Side-chain swaps in a minibinder against a Streptomyces SRPBCC family protein

The starting design was an 85-residue minibinder that laid three strands and their neighbouring loops against a site made mostly of strands on an SRPBCC family protein from Streptomyces. All structures and changes in binding described here were computed, and none was confirmed by measurement.

Target sequence: MAQTSDNRIAVESLLDYTALPAPTLIARAEAVFVTVADVDDLGLWLNELGGTVHRTSAGDGLELWTLLTLTPPSRRRGRVPVRVSVPVPAGELVMDYIRAAVAA

Starting binder sequence: MIKKFRIYLSEDFYYIAEVDFDNKTAKVYDQNGNEVKILSAEIEPLDVLHHPVKIKFEGEKYILFVQLDPDEDDEFQVHFVFRVN

A model of the two together, with the target as the first chain:
């Protein structure tokens, strides 16, 4: 509970400062989970924070792409794990810089 | 638990999917409240948060990408709907 609130505050503070898209945000003790509207929005998070992208098959030519990243380093709080997810249909064009971040 | 989602085919034309996540069943209604016969429904979670709901009706297959917060009962947003034949 306290860790969840701390994690939410850390990411909400980041959002106020960066204007990153977070149409949904679910804070948990292990990470903050964000689902974005499209893969280009996941790319904004990747550009801001770095990290690696993992893909999980959902069948029917659909994958869930998840960026594993961290909040920036801070003097006052530790880095909070953030997972940014988006479903990506097969054949969707994905910019090279995003595709290059996909884990092998 | 039972949640309702809209499946938009256009700005003014949608179906309502009523999904029972406990029983893993679904019903579909048109805008007038008339039940639409479904062929199948598949509700298999990818992870604790992401629950693709796949419903086949009217000769089409729809995928609702539902995000549920397991610590709160009020997550109700359908993030994505795909039409897959």
């Amino acid at each position: 509970m306290a860790q969840t609130s701390d994690n939410r505050i850390a990411v909400e503070s980041l959002l106020d400062y960066t204007a990153l898209p977070a149409p949904t945000l679910i804070a948990r003790a292990e990470a903050v989970f964000v689902t974005v509207a499209d893969v280009d929005d996941l790319g904004l998070w990747l550009n801001e924070l770095g990290g690696t992208v993992h893909r999980t098959s959902a069948g029917d030519g659909l994958e869930l792409w998840t960026l594993l990243t961290l909040t920036p380093p801070s003097r006052r709080r530790g880095r909070v794990p953030v997972r940014v997810s988006v479903p990506v249909p097969a054949g969707e064009l994905v910019m090279d810089y995003i595709r290059a971040a996909v884990a092998a | 638990m039972i949640k309702k989602f809209r499946i938009y085919l256009s700005e003014d034309f949608y179906y309502i999917a009523e999904v029972d996540f406990d029983n893993k069943t679904a019903k579909v209604y048109d805008q007038n409240g008339n039940e639409v016969k479904i062929l199948s429904a598949e509700i298999e979670p990818l992870d604790v948060l992401h629950h693709p709901v796949k419903i086949k009706f009217e000769g089409e297959k729809y995928i609702l990408f539902v995000q549920l917060d397991p610590d709160e009962d009020d997550e109700f947003q359908v993030h994505f709907v795909f039409r897959v034949n």

The binder's Phe65, Phe80 and Phe82 gathered around target Pro87, while its Leu46 and Leu49 covered nonpolar side chains nearby. Binder His50 and Gln67 hydrogen-bonded to target threonines, and binder Lys54 and Lys61 paired with target Asp60. Each candidate was made by swapping binder residues in the running best, initially this design.

1. The first candidate combined Leu49→Ile and Phe82→Tyr. Leu49, in a loop, had rested on target Ile26 and Phe33, and Phe82, in a strand, on target Leu62, Pro87 and Pro89. The variant was predicted to be a better binder than the running best, and replaced it. Ile49 retained only Phe33 and Tyr82 only Pro87, so the contacts did not explain the gain.

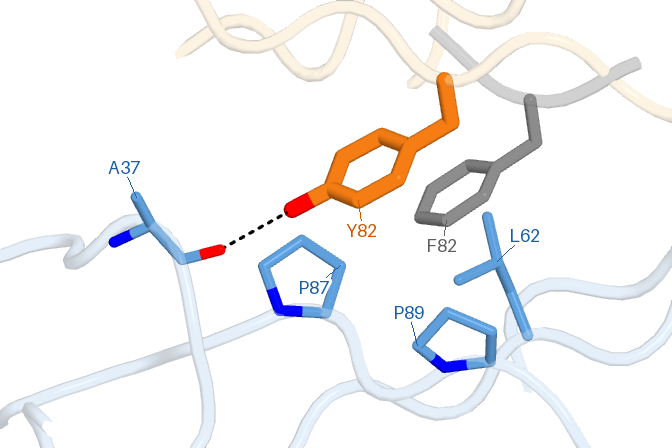
Phe82→Tyr beside target Leu62, Pro87 and Pro89, with the old side chain gray, the new one orange and target residues blue. Dashes in these pictures mark polar contacts in a single prediction; the description keeps to bonds found in a majority of the models.

2. Phe80→Ile and Tyr82→Glu altered neighbouring strand positions, which had touched target Thr35 and Ala37, and target Pro87, respectively. Together they sharply reduced predicted binding. No reliable pose emerged, plausibly because two rings were lost and a charge faced a nonpolar patch.

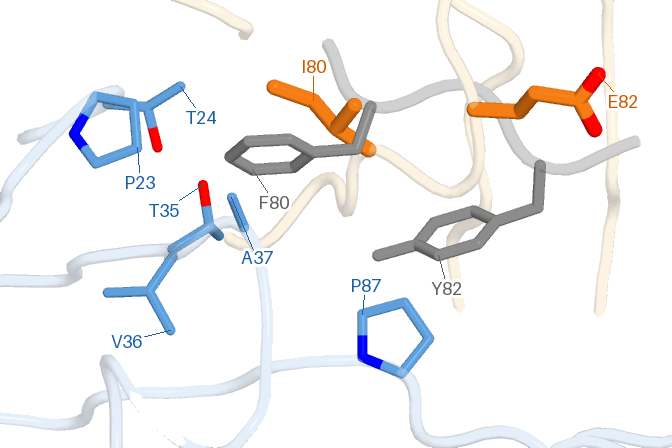
Phe80→Ile and Tyr82→Glu near target Thr35, Ala37 and Pro87.

3. Leu46→Asn and Asp69→Asn changed two loop residues, the first lying against target Ala58 and Leu64, the second against target Ile26. When they were introduced, the modelled complex was much weaker. The binder could not be placed with confidence; a polar amide may have been a poor substitute for leucine, though neither swap was tested alone.

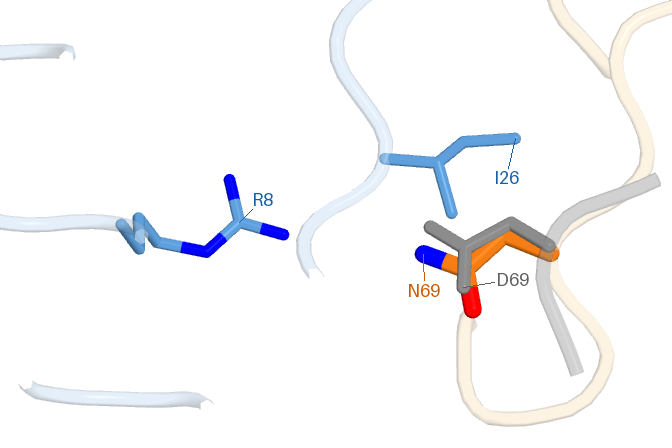
Asp69→Asn near target Arg8 and Ile26, with the variant laid onto the earlier design's pose.

4. Lys54→Asn came with Phe80→Tyr. From its strand, Lys54 had formed a hydrogen bond to the backbone of target Ala58 and a salt bridge with target Asp60, while Phe80 met target Thr35 and Ala37. The pair appeared, by prediction, to impair binding severely. The pose was uncertain, and either the lost charge or the added hydroxyl could have been responsible.

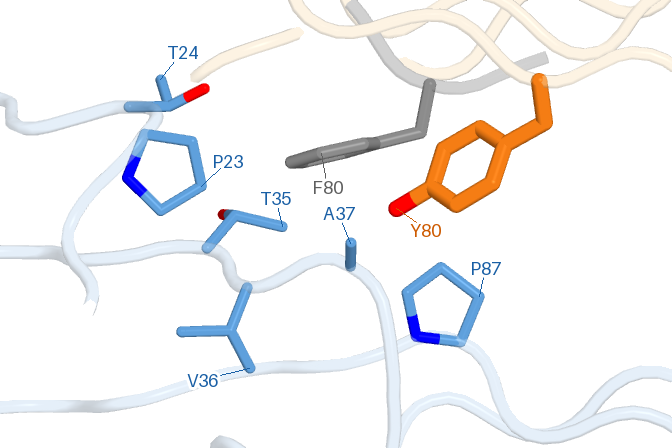
Phe80→Tyr near target Thr35, Ala37 and Pro87, overlaid on the earlier design's pose.

5. Leu68→Phe enlarged a loop residue that only grazed target Ile26. The variant was computed to bind the target more strongly than the running best and was carried forward. The ring made little contact itself, but binder Asp69 now met target Arg28 and binder Lys61 leaned on target Asp60, suggesting an indirect effect.

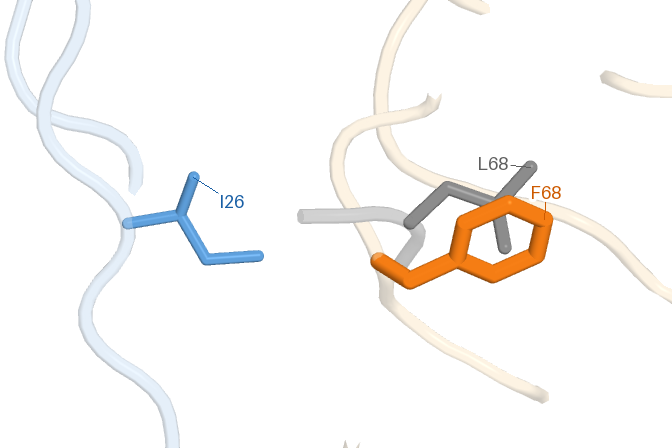
Leu68→Phe beside target Ile26.

6. Gln67→Pro replaced a strand residue that hydrogen-bonded to target Thr24 and lay against both it and target Thr35. Predicted binding deteriorated greatly. Proline still touched both threonines but could not donate the hydrogen bond, and binder Val48 and Asp69 lost hold of target Arg28. In this background, those losses apparently went uncompensated.

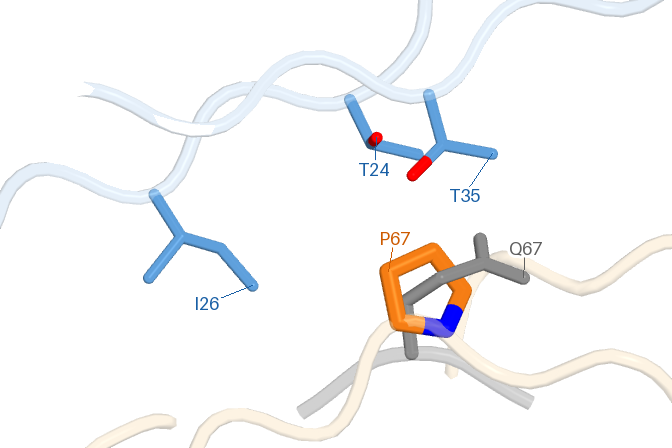
Gln67→Pro near target Thr24, Ile26 and Thr35.

7. This candidate joined Ile49→Leu, Pro52→Leu and Tyr82→Phe. In the running best, Ile49 touched target Ile26 and Phe33, Pro52 had no steady partner, and Tyr82 touched target Leu62, Pro87 and Pro89. The variant was predicted to be a far worse binder. Leu49 added target Arg28 and Leu52 reached target Ala58, while Phe82 missed Pro89 and binder Val48 left Arg28. These mixed shifts offered no clear explanation.

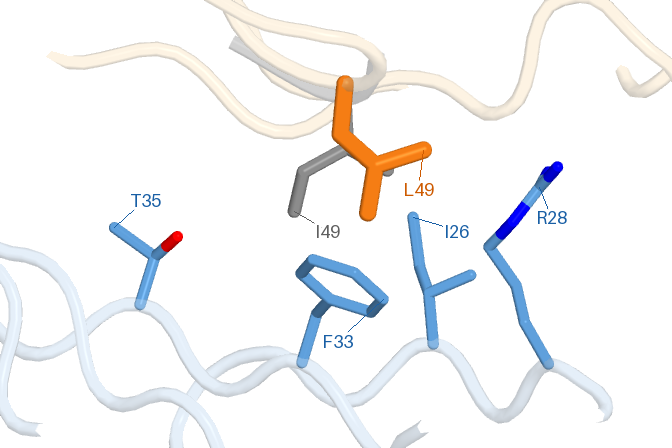
Ile49→Leu among target Ile26, Arg28, Phe33 and Thr35.

8. Pro52→Leu and Tyr82→Phe were next combined with Gln67→Pro. As before, Pro52 lacked a partner, Tyr82 covered target Leu62, Pro87 and Pro89, and Gln67 bonded to target Thr24. The three swaps boosted predicted binding and were all kept. Leu52 reached target Ala58, Phe82 held all three contacts, and Pro67 sat on target Thr24 and Thr35. Binder Ile49, Phe65 and Phe80 gained target Arg28, Ala58 and Thr24, respectively, although some other contacts lapsed. Since each swap had featured in a losing candidate, the benefit probably depended on the combination.

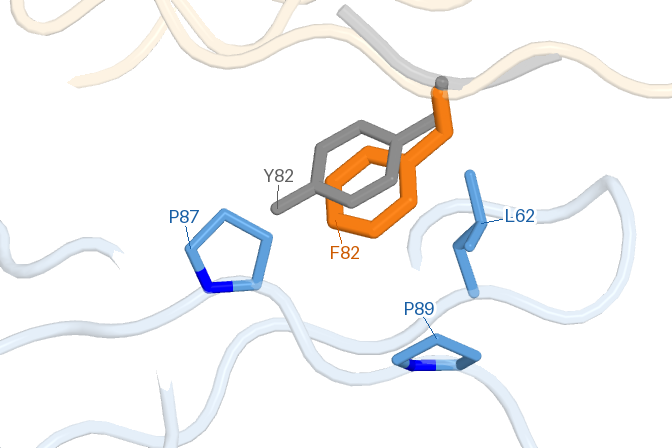
Tyr82→Phe against target Leu62, Pro87 and Pro89.

9. Ile49→Met, Lys54→Arg and Asp69→Glu were conservative swaps. Ile49 had contacted target Ile26, Arg28 and Phe33, Lys54 target Ala58 and Asp60, and Asp69 target Ile26. With them, the computed complex was much weaker. Met49 and Arg54 kept those partners, but Glu69 scarcely reached Ile26, and binder Val78 and Phe80 lost target Thr24. The longer side chains may have disturbed the fit.

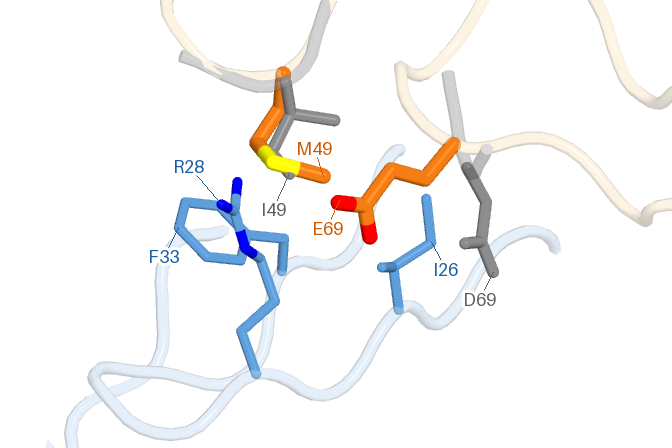
Ile49→Met and Asp69→Glu near target Ile26, Arg28 and Phe33.

10. Phe68→Gly removed a side chain that just brushed target Ile26. It appeared to impair binding in the model. Glycine stayed marginal, and neighbouring binder Asp69 lost its contact with Ile26, perhaps because the loop became more flexible.

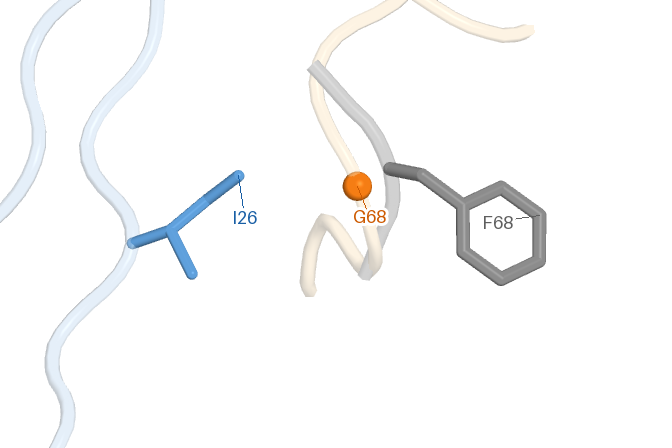
Phe68→Gly beside target Ile26.

11. Lys54→Gln was paired with Phe65→Leu. Lys54 had bonded to target Ala58 and Asp60, and the strand residue Phe65 had spanned target Ala58, Leu62, Leu64 and Pro87. The variant was expected to bind less strongly than the running best. Gln54 hardly met Asp60, Leu65 reached only Leu64 and Pro87, and binder Ile63 lost Leu62. Both lost charge and reduced nonpolar coverage probably contributed.

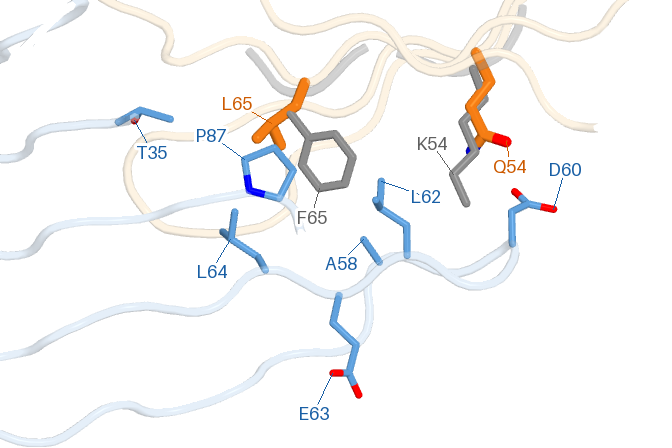
Lys54→Gln and Phe65→Leu near target Ala58, Asp60, Leu62, Leu64 and Pro87.

12. Ile63→Val shortened a strand residue resting on target Asp60 and Leu62. Predicted binding held roughly steady, and the running best was unchanged. Valine kept both contacts and binder Val84 gained Asp60, so the extra methyl group seemed dispensable.

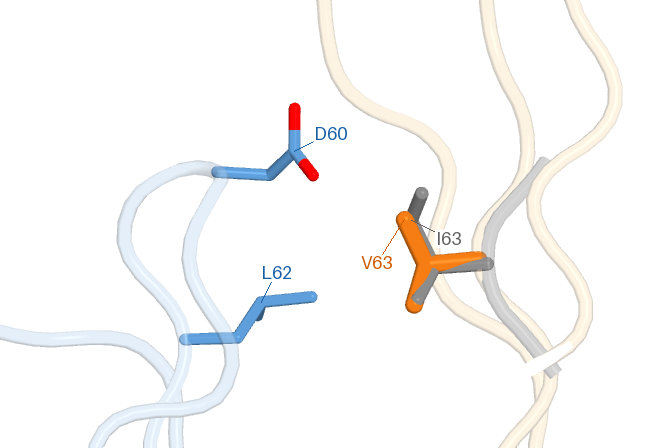
Ile63→Val against target Asp60 and Leu62.

13. Lys54→Thr alone replaced the residue linking the backbone of target Ala58 with target Asp60. The variant was predicted to be a far worse binder than the running best. Threonine made no steady contact, which suggested that this position needed reach and positive charge.

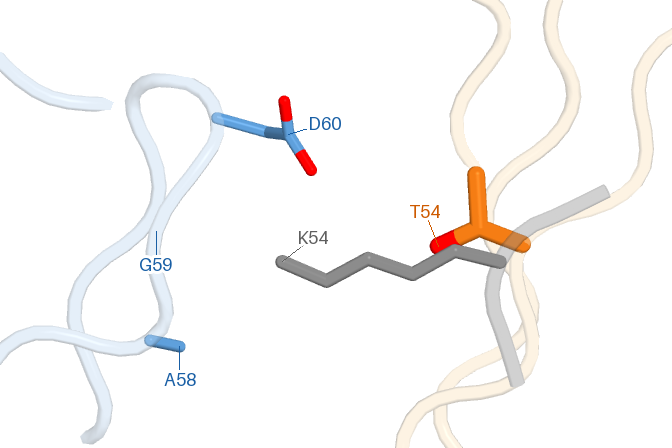
Lys54→Thr near target Ala58, Gly59 and Asp60.

14. Ile49→Tyr put a ring where isoleucine had nestled against target Ile26, Arg28 and Phe33. The swap strongly reduced computed binding. Tyrosine kept those partners and hydrogen-bonded to Arg28, with which binder Asp69 also formed a salt bridge. However, binder Val48 lost Phe33, binder His50 lost target Leu64, and binder Lys54 lost its bond to target Ala58. The bulk probably displaced these neighbours.

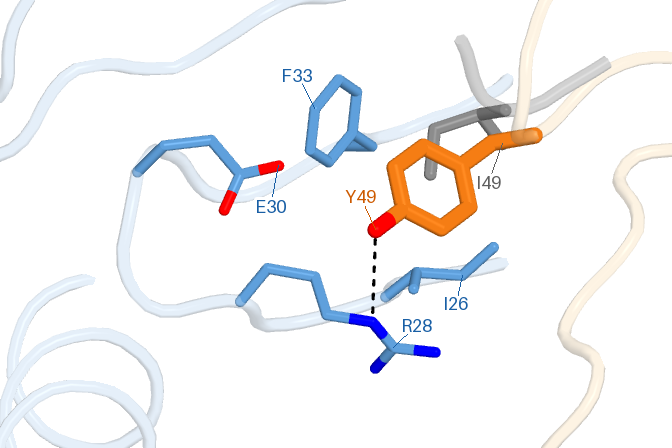
Ile49→Tyr among target Ile26, Arg28, Glu30 and Phe33.

15. Ile63→Val returned alongside Phe68→Leu. Ile63 had touched target Asp60 and Leu62, and Phe68 had skimmed target Ile26. With both introduced, the modelled complex was tighter, and it became the running best. Local contacts were unchanged, but binder Leu46 gained target Thr56 and binder Val84 gained Asp60. Because Val63 alone had been neutral, restoring Leu68 seemed to help in this background, although phenylalanine had been preferred earlier.

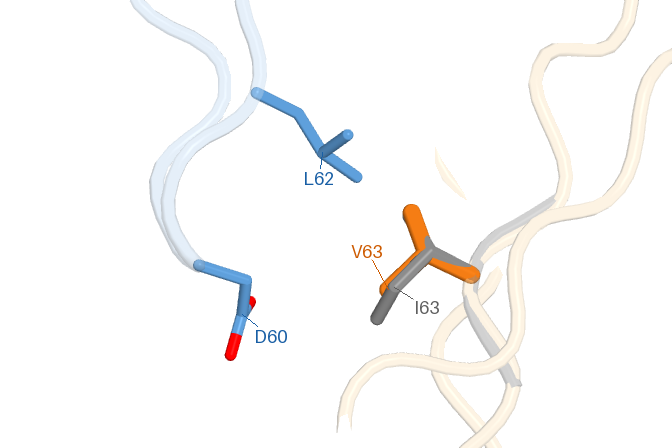
Ile63→Val beside target Asp60 and Leu62.

16. His50→Ser accompanied Asp69→Met. His50, on a strand, had hydrogen-bonded to target Thr35 and lain against target Leu64, while Asp69 touched target Ile26. The pair appeared to impair predicted binding greatly. Met69 kept Ile26, but serine lost the hydrogen bond and most of the Leu64 contact, presumably being too short. Binder Val48 also lost a backbone hydrogen bond to target Arg28.

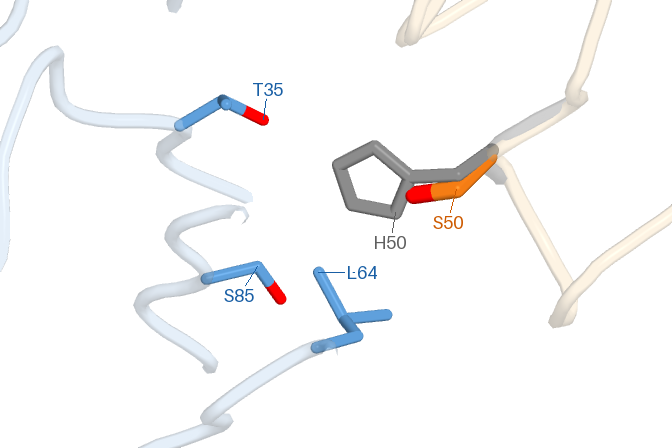
His50→Ser near target Thr35, Leu64 and Ser85.

17. Leu46→Asn and Ile49→Tyr changed one loop at two points. Leu46 had covered target Thr56, Ala58 and Leu64, and Ile49 target Ile26, Arg28 and Phe33. The variant was computed to bind far less strongly than the running best. Asn46 made only glancing contacts. Tyr49 hydrogen-bonded to Arg28 and target Glu30 but left Ile26, and binder Val48 lost its backbone bond. New polar bonds apparently could not replace the close nonpolar fit.

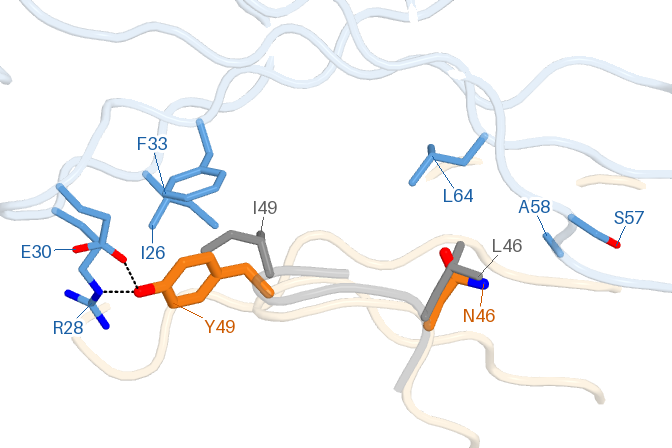
Leu46→Asn and Ile49→Tyr near target Ile26, Arg28, Glu30, Phe33, Ala58 and Leu64.

18. Lys54→Ser and Asp69→His replaced the partner of target Ala58 and Asp60 and a neighbour of target Ile26, respectively. Predicted binding deteriorated sharply. His69 kept Ile26 and Ser54 hydrogen-bonded to Asp60, but the salt bridge and Ala58 bond vanished, and binder Leu46 and Val48 lost contacts. A neutral hydroxyl seemed a poor stand-in for lysine, though the swaps were not separated.

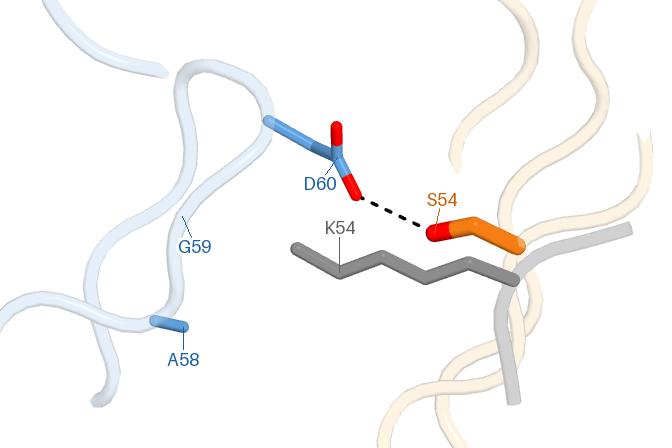
Lys54→Ser near target Ala58, Gly59 and Asp60.

19. Val48→Leu was combined with Phe65→Arg. The loop residue Val48 had touched target Phe33 and bonded through its backbone to target Arg28, and Phe65 had covered target Ala58, Leu62, Leu64 and Pro87. The variant was predicted to be a far worse binder. It found no dependable pose, plausibly because arginine brought a charge into a nonpolar patch, although Leu48 may have contributed.

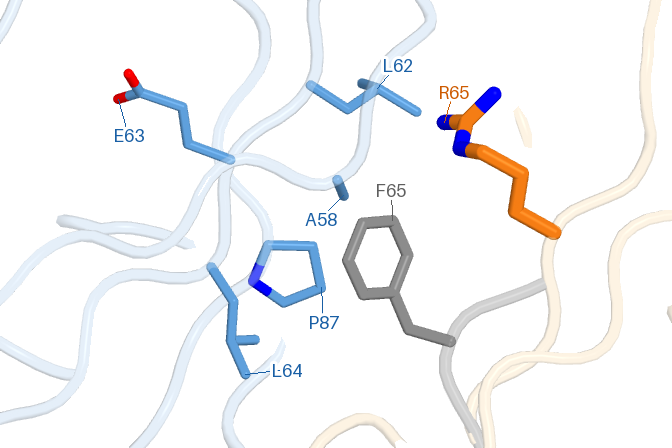
Phe65→Arg near target Leu62, Leu64 and Pro87, superimposed on the earlier design's pose.

The best design overall was candidate 15, which carried Leu49→Ile, Pro52→Leu, Ile63→Val and Gln67→Pro relative to the start. It had a confidently modelled interface and was predicted to bind far better than the starting design.

Final binder sequence: MIKKFRIYLSEDFYYIAEVDFDNKTAKVYDQNGNEVKILSAEIEPLDVIHHLVKIKFEGEKYVLFVPLDPDEDDEFQVHFVFRVN

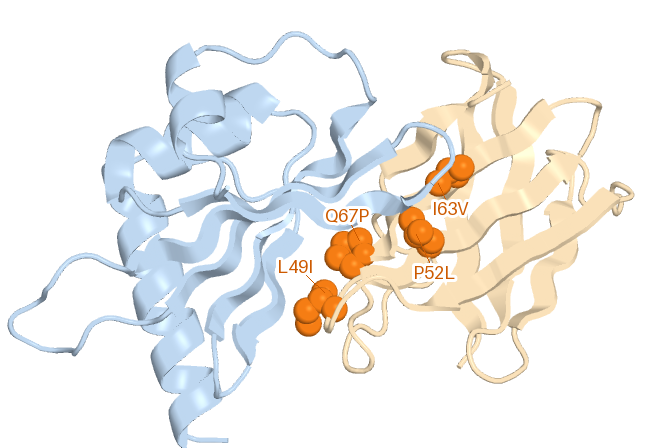
The whole final complex, with the target pale blue, the binder pale orange and side chains that differ from the start as orange spheres.

For this target, the predictions favored broad nonpolar coverage held by a few polar anchors. Binder phenylalanines at 65, 80 and 82 surrounded target Pro87, with tyrosine also tolerated at 82. Binder Leu46 and Leu52 covered target Ala58, and Val48 and a compact Ile49 fitted against target Phe33. The anchors were binder Lys54, reaching target Asp60 and the Ala58 backbone, binder His50, bonding to target Thr35, and the Val48 backbone, bonding to target Arg28. Binder position 63 accepted valine or isoleucine, whereas Pro67 and the choice of leucine or phenylalanine at 68 depended on the other swaps present.

Single swaps argued against a short, neutral residue at binder position 54, a bulky ring at 49 and glycine at 68. Combined swaps argued, less directly, against charges at 65 or 82, small polar residues at 46 or 50, and replacing Phe80 or Asp69.